Scientist: The target is a STAS domain-containing protein from Aliamphritea.

Target sequence: MAPFSCKPEAPDTLLLSGDLIFATAEHARQVTEARLAERTGRVVMDFSEISRVDSSALAFWLSCQRLAERNSLSLEAYNFPDEMVQMAELVGLSSSRIWK

Starting minibinder: SLAEELKRAFEKVMEGPDPTLDDIYSAFKDFRKKNPSKISSPEAEAELAEVLEAYLWEVRRKKAQ

Predicted starting complex, target first:
């Protein structure tokens, strides 16, 4: 299990790394929401270093989107994992709520 | 309301033995299939997504006990 990390990479970019699975999802939500709460305007979440995902990953992403809506952030996901796209499409979630 | 209907569907999942995140996703998928014309605005989708998010985390919290 690779520990989850969310680090500033550029002024508007958060680099996500590690696993986004059942065991890591609550920690991932807590640290990422803290990073998002510090910001305004446009935020890019870069998933390029995320390793493993499971159904917890969509829960994580939904929480991020809800916080962004509440705080009027323009949240964008770069390198969104194909597995997460496939899971979202299977349940009928709108693409405008999941990824770019 | 549509959101309360979805909550009732999710509550049935939570009352069963050993609910999982996938059970919640399956219930959501079935709900959308039965109500396609009622989910036609961004506001309706946002409300349903909020309910979905709440129950995904609830299943997780229940499993941690």
């Amino acid at each position: 299990m690779a520990p989850f990390s969310c680090k500033p990479e550029a002024p508007d970019t958060l680099l996500l790394s590690g696993d986004l699975i059942f065991a890591t999802a609550e920690h991932a939500r807590q640290v990422t929401e803290a990073r998002l709460a510090e910001r305004t305007g446009r935020v890019v979440m870069d998933f390029s270093e995320i390793s493993r995902v499971d159904s917890s990953a969509l829960a994580f992403w939904l929480s991020c989107q809800r916080l962004a809506e509440r705080n009027s952030l323009s949240l964008e996901a770069y390198n969104f994992p194909d597995e997460m796209v496939q899971m979202a499409e299977l349940v009928g979630l709108s693409s405008s709520r999941i990824w770019k | 309301s549509l959101a309360e209907e979805l909550k009732r569907a999710f509550e049935k999942v939570m009352e069963g033995p050993d609910p999982t995140l996938d059970d919640i996703y399956s219930a959501f998928k079935d709900f959308r299939k039965k109500n396609p014309s009622k989910i036609s605005s961004p506001e309706a989708e946002a409300e349903l997504a909020e309910v979905l998010e709440a129950y995904l985390w609830e299943v997780r919290r229940k499993k941690a006990q």

Colleague: All structures and binding changes here are computed predictions, not experimental observations.

Scientist: The first candidate is E53Y+W57L. Binder E53 forms salt bridges with target R29 and R66 and hydrogen-bonds to S63, while binder W57 lies against target A25, E26, R29 and A59.

Colleague: It is expected to be a much weaker binder, with no reliable placement on the target. Losing both charge pairing and a broad ring probably costs too much, so the start remains the working design.

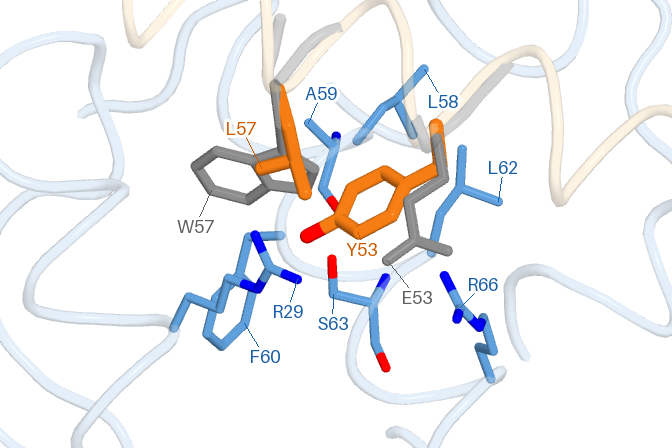
E53Y+W57L overlaid on the earlier pose near target R29, S63 and R66, with old side chains gray, new ones orange and target residues blue. Dashes in these pictures mark polar contacts in a single prediction; some don't hold up in repeat predictions, and the text doesn't count them.

Scientist: What about W57F+R60I? Binder R60 touches target F22, hydrogen-bonds to its backbone and pairs with E26.

Colleague: This is predicted to boost binding and becomes the working design. Binder F57 keeps the tryptophan's packing partners and adds target F60, while binder I60 meets target F22, A25 and S56. Nonpolar packing may outweigh the lost polar bonds.

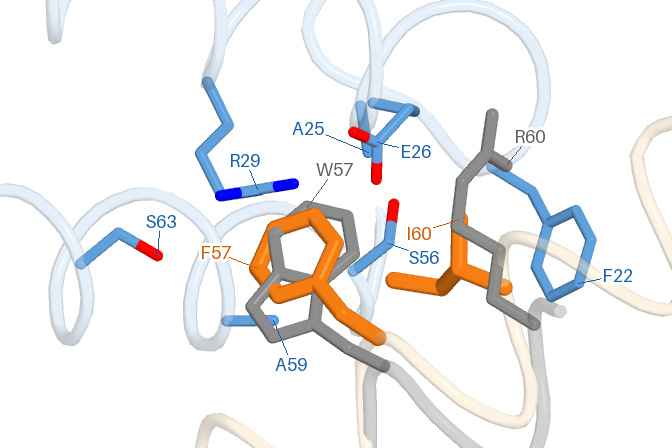
W57F+R60I beside target F22, A25, E26 and A59.

Scientist: And L21P+D22A? Binder L21 rests on target F22 and S56; binder D22 has no lasting contact.

Colleague: The pair is computed to be unfavorable. Proline retains only target F22, alanine finds no partner, and binder I60 loses F22. Thinner packing there could be responsible.

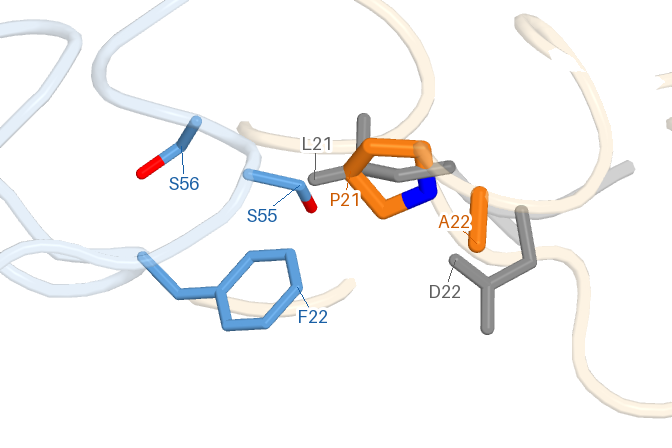
L21P+D22A near target F22, S55 and S56.

Scientist: F57E+I60L changes the binder's ring against target A59 and F60, and its isoleucine against target F22 and A25.

Colleague: That is predicted to diminish binding sharply, leaving no trustworthy pose. A carboxylate is probably ill suited to this partly nonpolar patch near target E26, though the leucine may contribute.

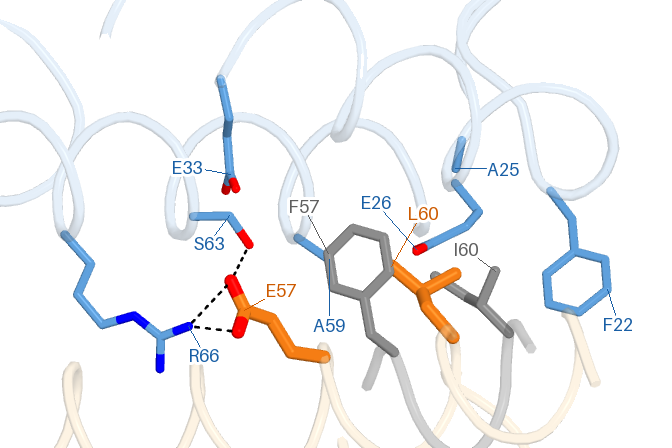
F57E+I60L with target F22, A25, E26 and A59.

Scientist: How does I60R+K63I fare? Binder I60 and K63 both touch target F22.

Colleague: A far weaker binder is expected, and its position is uncertain. Arginine was accommodated at 60 in the start, so the trouble may be its new neighbors, or isoleucine at 63, whose branching near the backbone suits helices poorly.

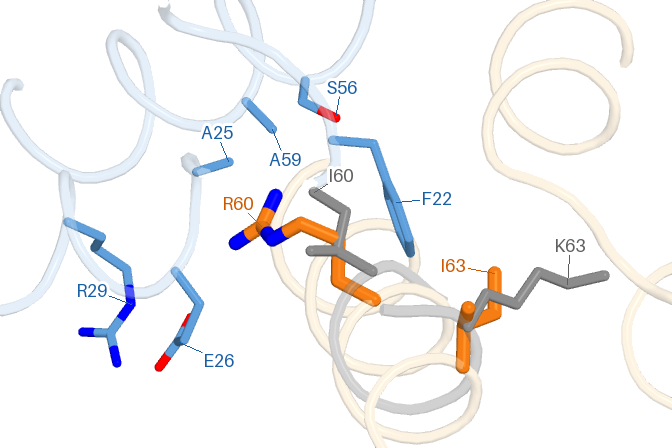
I60R+K63I around target F22, A25 and E26.

Scientist: Next is L21P+L56M+A64N. Binder L21 contacts target F22 and S56, binder L56 contacts target A59, and binder A64 just grazes target F22.

Colleague: These are computed to be favorable, and all enter the working design. Binder P21 keeps target F22, M56 spans target S55 and A59, and N64 hydrogen-bonds to F22's backbone. Binder D22 also bonds to target S55. The flexible methionine and added polar bonds plausibly help, but their shares cannot be separated.

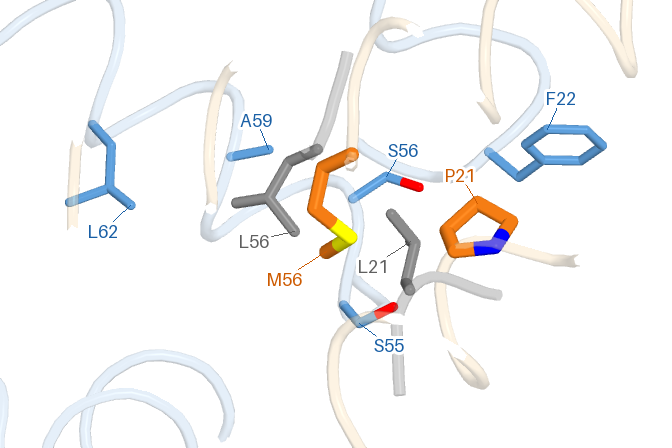
L21P+L56M near target F22, S55 and A59.

Scientist: What of D22A+Y25V+A54D? Binder D22 bonds to target S55, binder Y25 covers target S55, L58, M87 and V91, and binder A54 has no regular partner.

Colleague: Predicted binding is essentially unchanged, so they are not kept. Binder A22 bonds to target S55 through its backbone, V25 reaches only target L90, and D54 forms a salt bridge with target R66. That bridge may offset the lost ring.

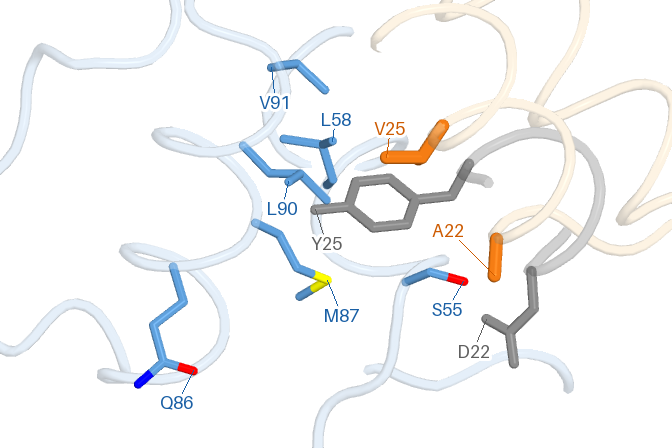
Y25V+D22A beside target S55, L58, M87 and L90.

Scientist: Consider E53Q+I60W. Binder E53 engages target L62, S63 and R66; binder I60 sits on target F22 and S56.

Colleague: The combination is computed to be strongly unfavorable, with no dependable binding arrangement. Glutamine cannot form a salt bridge and tryptophan may be too bulky; either could explain it.

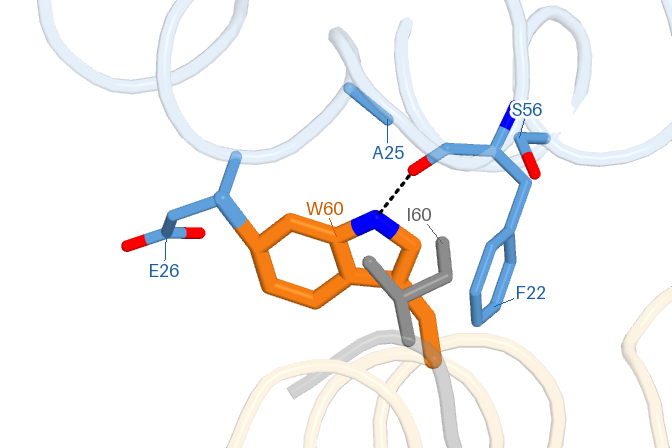
I60W near target F22, A25, E26 and S56.

Scientist: And E50Q+K63V? Binder E50 leans on target R66, and binder K63 on target F22.

Colleague: It is expected to be a much weaker binder. Glutamine still touches R66, but valine falls short of F22, and binder N64 stops packing there too. Position 63 may need more reach, although the lost charge at 50 could also matter.

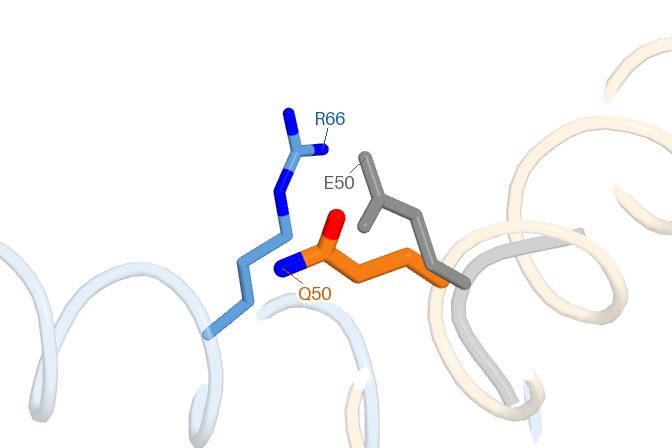
E50Q beside target R66.

Scientist: F57Y+N64F alters the binder's ring on target A25, R29, A59 and F60, and the asparagine bonded to target F22's backbone.

Colleague: Together they are predicted to diminish binding greatly. Tyrosine keeps that packing and bonds to target A25's backbone, while phenylalanine touches target F22 and A23 without asparagine's hydrogen bond. That loss may matter, but the contacts hardly explain so large a drop.

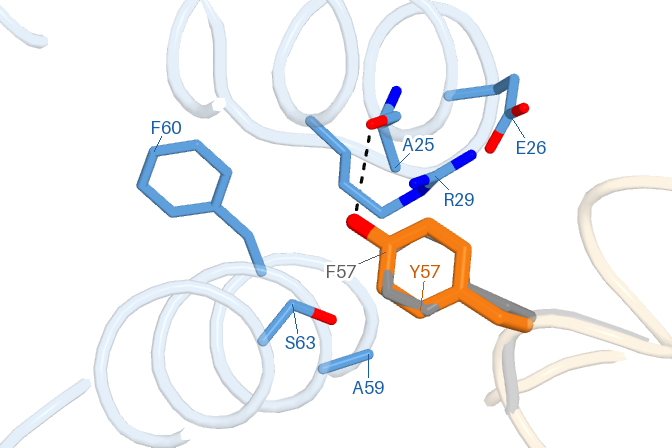
F57Y among target A25, R29, A59 and F60.

Scientist: What happens with P21V+A49G+N64S? Binder P21 and N64 contact target F22, and binder A49 contacts target L62.

Colleague: The set is computed to be highly unfavorable. Valine touches target F22 and S55, but glycine only skims target L62 and L93, and serine loses its hold. The shorter residues probably leave gaps, and glycine may loosen the helix.

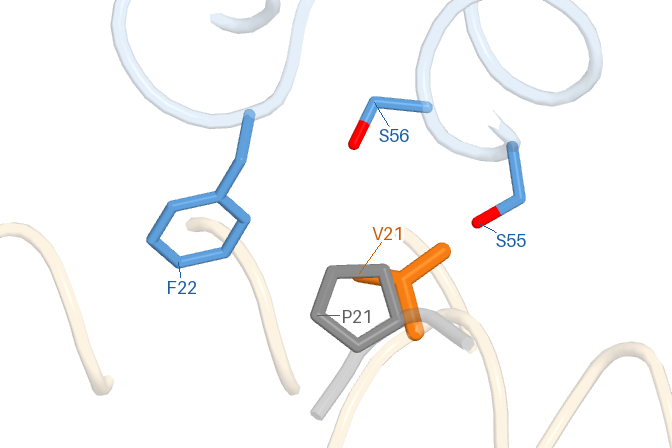
P21V near target F22, S55 and S56.

Scientist: Then E45L+K63M? Binder E45 lies against target L93 and S94, bonding to the latter's backbone, and binder K63 touches target F22.

Colleague: This is expected to be a stronger binder, and it becomes the working design. Leucine stays on L93 and methionine on F22. Both replacements remove a charge beside a hydrophobic residue, which likely makes burial cheaper, and methionine preserves lysine's reach.

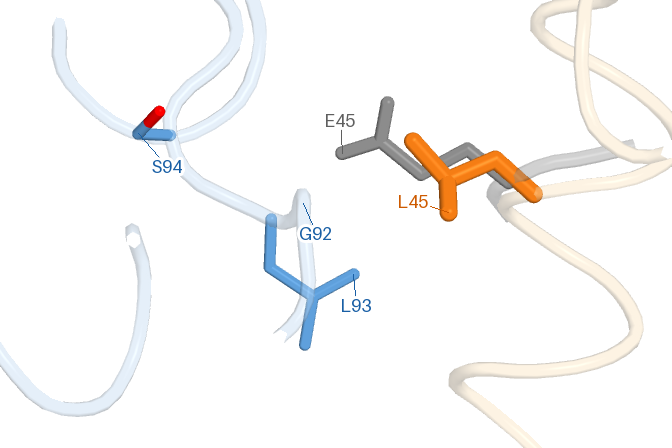
E45L beside target G92, L93 and S94.

Scientist: In L45M+N64W, the binder's leucine on target L93 changes along with its asparagine bonded to target F22.

Colleague: That is predicted to diminish binding severely, and no convincing complex emerges. As with phenylalanine and serine, something other than asparagine at 64 accompanies a large predicted loss, though never as a lone replacement.

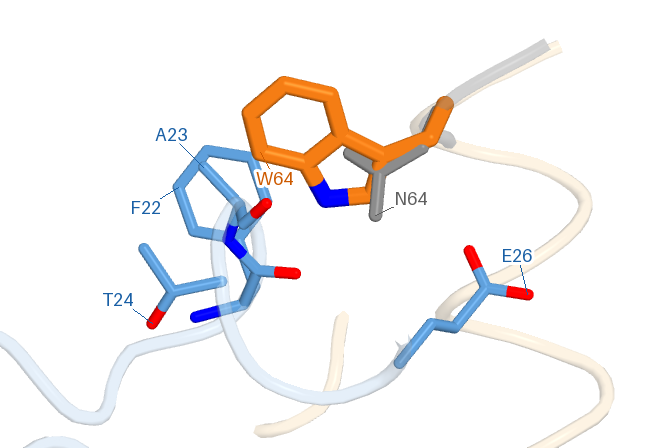
N64W overlaid on the earlier pose near target F22, A23 and E26.

Scientist: How about D22L+R32K+M63F? Binder D22 bonds to target S55, binder R32 to target V91's backbone, and binder M63 touches target F22.

Colleague: Expect a far weaker binder. Leucine keeps only the backbone bond to S55, lysine shifts to target L90, and phenylalanine stays on F22. Binder Y25 and K29 lose target V91, and binder L45 loses target L93, so the grip on that hydrophobic patch may be slipping.

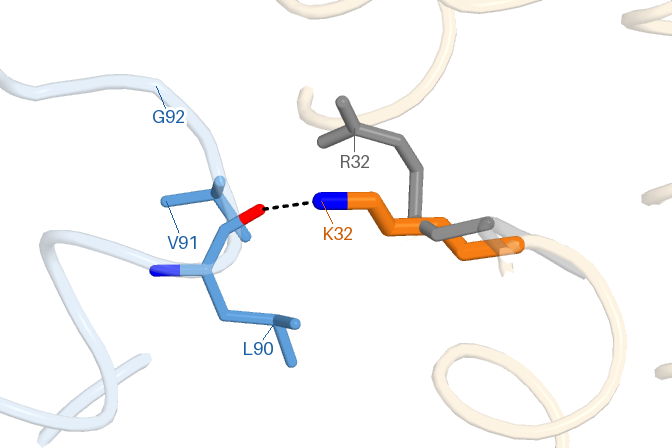
R32K near target L90, V91 and G92.

Scientist: And A49L+A54D? Binder A49 touches target L62, while binder A54 makes no consistent contact.

Colleague: The pair is predicted to boost binding and joins the working design. Leucine extends across target L62, V91 and L93, and aspartate pairs with target R66. Filling nonpolar space and matching a positive charge are both plausible gains.

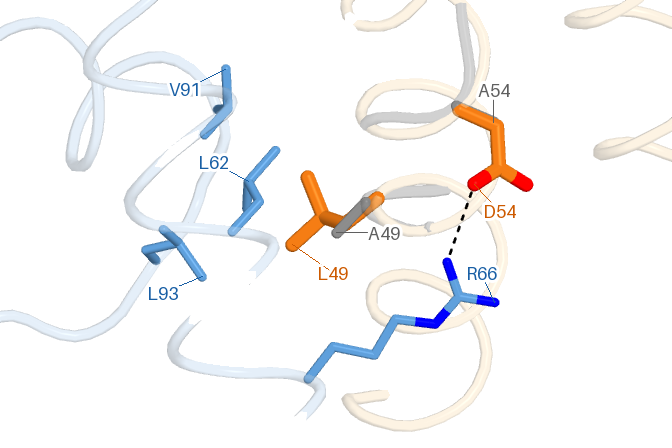
A49L+A54D with target L62, R66, V91 and L93.

Scientist: Take Y25I+F28E+L45T. Binder Y25 covers target S55, L58, M87 and V91, binder F28 meets target V91, and binder L45 meets target G92.

Colleague: These are computed to be unfavorable. Isoleucine retains only L58, glutamate puts a charge against V91, and threonine loses contact. Poorer nonpolar coverage is the likely cost.

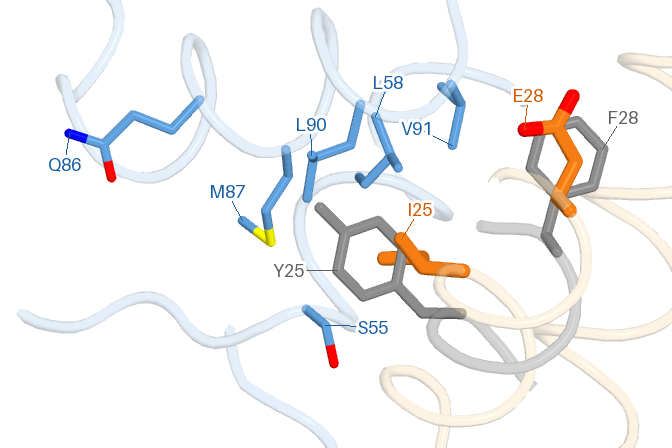
Y25I+F28E beside target L58, M87 and V91.

Scientist: What about R32M+L52Y+F57P? Binder R32 bonds to target L90's backbone, binder L52 touches target L62, and binder F57 spreads over target A25, E26, R29, A59 and F60.

Colleague: A much weaker binder is expected, without a credible pose. Proline removes the ring and probably distorts the helix, while methionine cannot make arginine's bond and tyrosine may crowd L62.

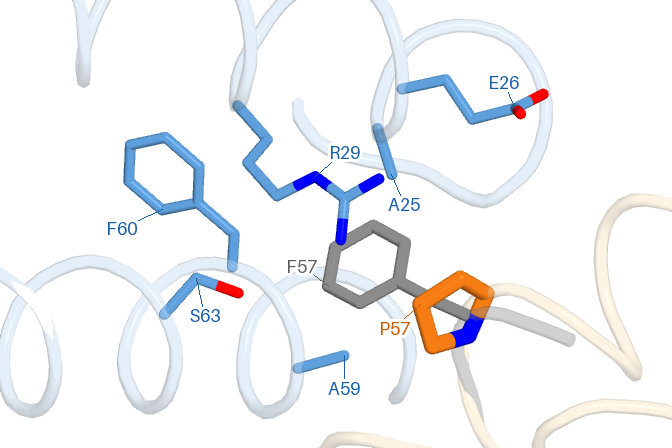
F57P overlaid on the earlier pose near target A25, A59 and F60.

Scientist: And E50D+D54F? Both binder residues form salt bridges with target R66.

Colleague: This is computed to be about neutral and is not adopted. The shorter aspartate scarcely reaches R66, and phenylalanine finds no stable partner. These bridges seem dispensable, perhaps because binder E53 also pairs with that arginine.

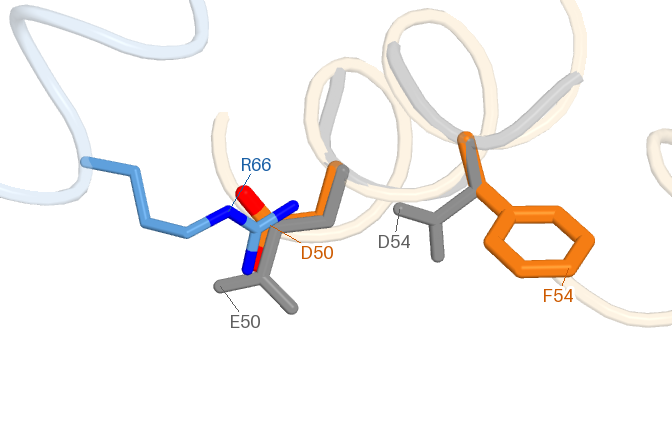
E50D+D54F beside target R66.

Scientist: How does P21L+D22Q+M56D do? Binder P21 brushes target F22, S55 and S56, binder D22 bonds to target S55, and binder M56 rests on target S55 and A59.

Colleague: It is predicted to diminish binding heavily, with no well-defined placement. Leucine occupied 21 in the start, so suspicion falls more on burying aspartate against A59, or on altering the bond to S55.

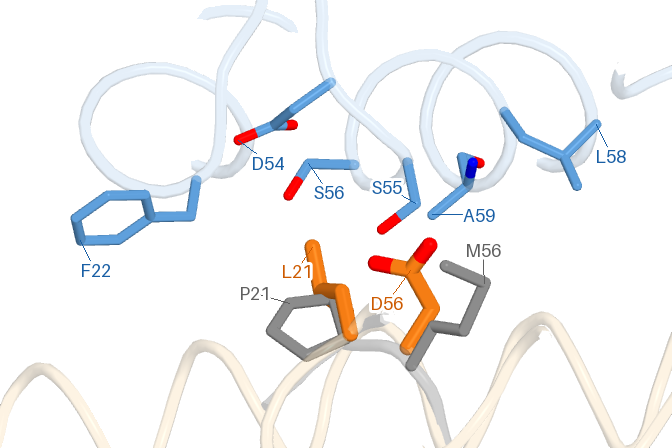
M56D+P21L overlaid on the earlier pose near target F22, S55 and A59.

Scientist: Which design is best overall?

Colleague: The working design carrying L21P+E45L+A49L+A54D+L56M+W57F+R60I+K63M+A64N. It is expected to be a much stronger binder than the start, and its interface is confidently modelled.

Final sequence: SLAEELKRAFEKVMEGPDPTPDDIYSAFKDFRKKNPSKISSPEALAELLEVLEDYMFEVIRKMNQ

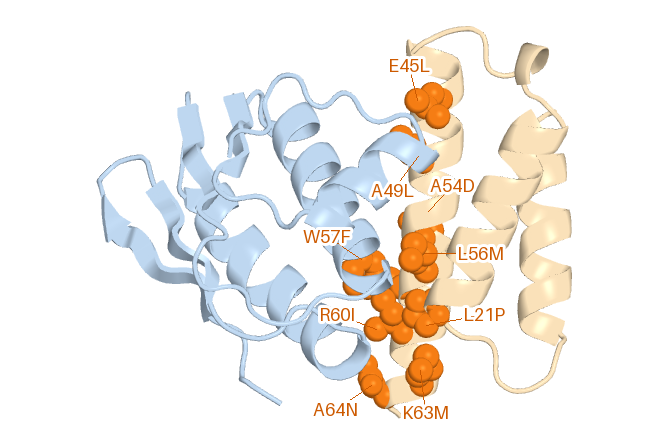
The whole final complex, with the target pale blue, the binder pale orange and side chains that differ from the start as orange spheres.

Scientist: So what does this target want from a binder?

Colleague: The predictions favor nonpolar coverage of two patches, with the caution that replacements always come in groups. On the patch around target F22, A25, A59 and F60, they favor phenylalanine at binder 57, isoleucine at 60, and methionine at 56 and 63, with asparagine at 64 bonding to target F22's backbone and E26. On the patch around target L58, L62, V91 and L93, they favor leucines at binder 45, 49 and 52 and aromatic rings at 25 and 28, though the ring at 25 can be lost in one neutral combination.

Among polar contacts, they favor keeping binder E53 against target S63 and R66, binder D22 at target S55, and binder R32 at the target backbone near L90. Extra acids at binder 50 and 54 appear optional. They argue against acids at binder 28, 56 and 57, proline or glycine within the helix carrying 49 and 57, tryptophan at 60, large rings at 64, and valine, isoleucine or phenylalanine at 63.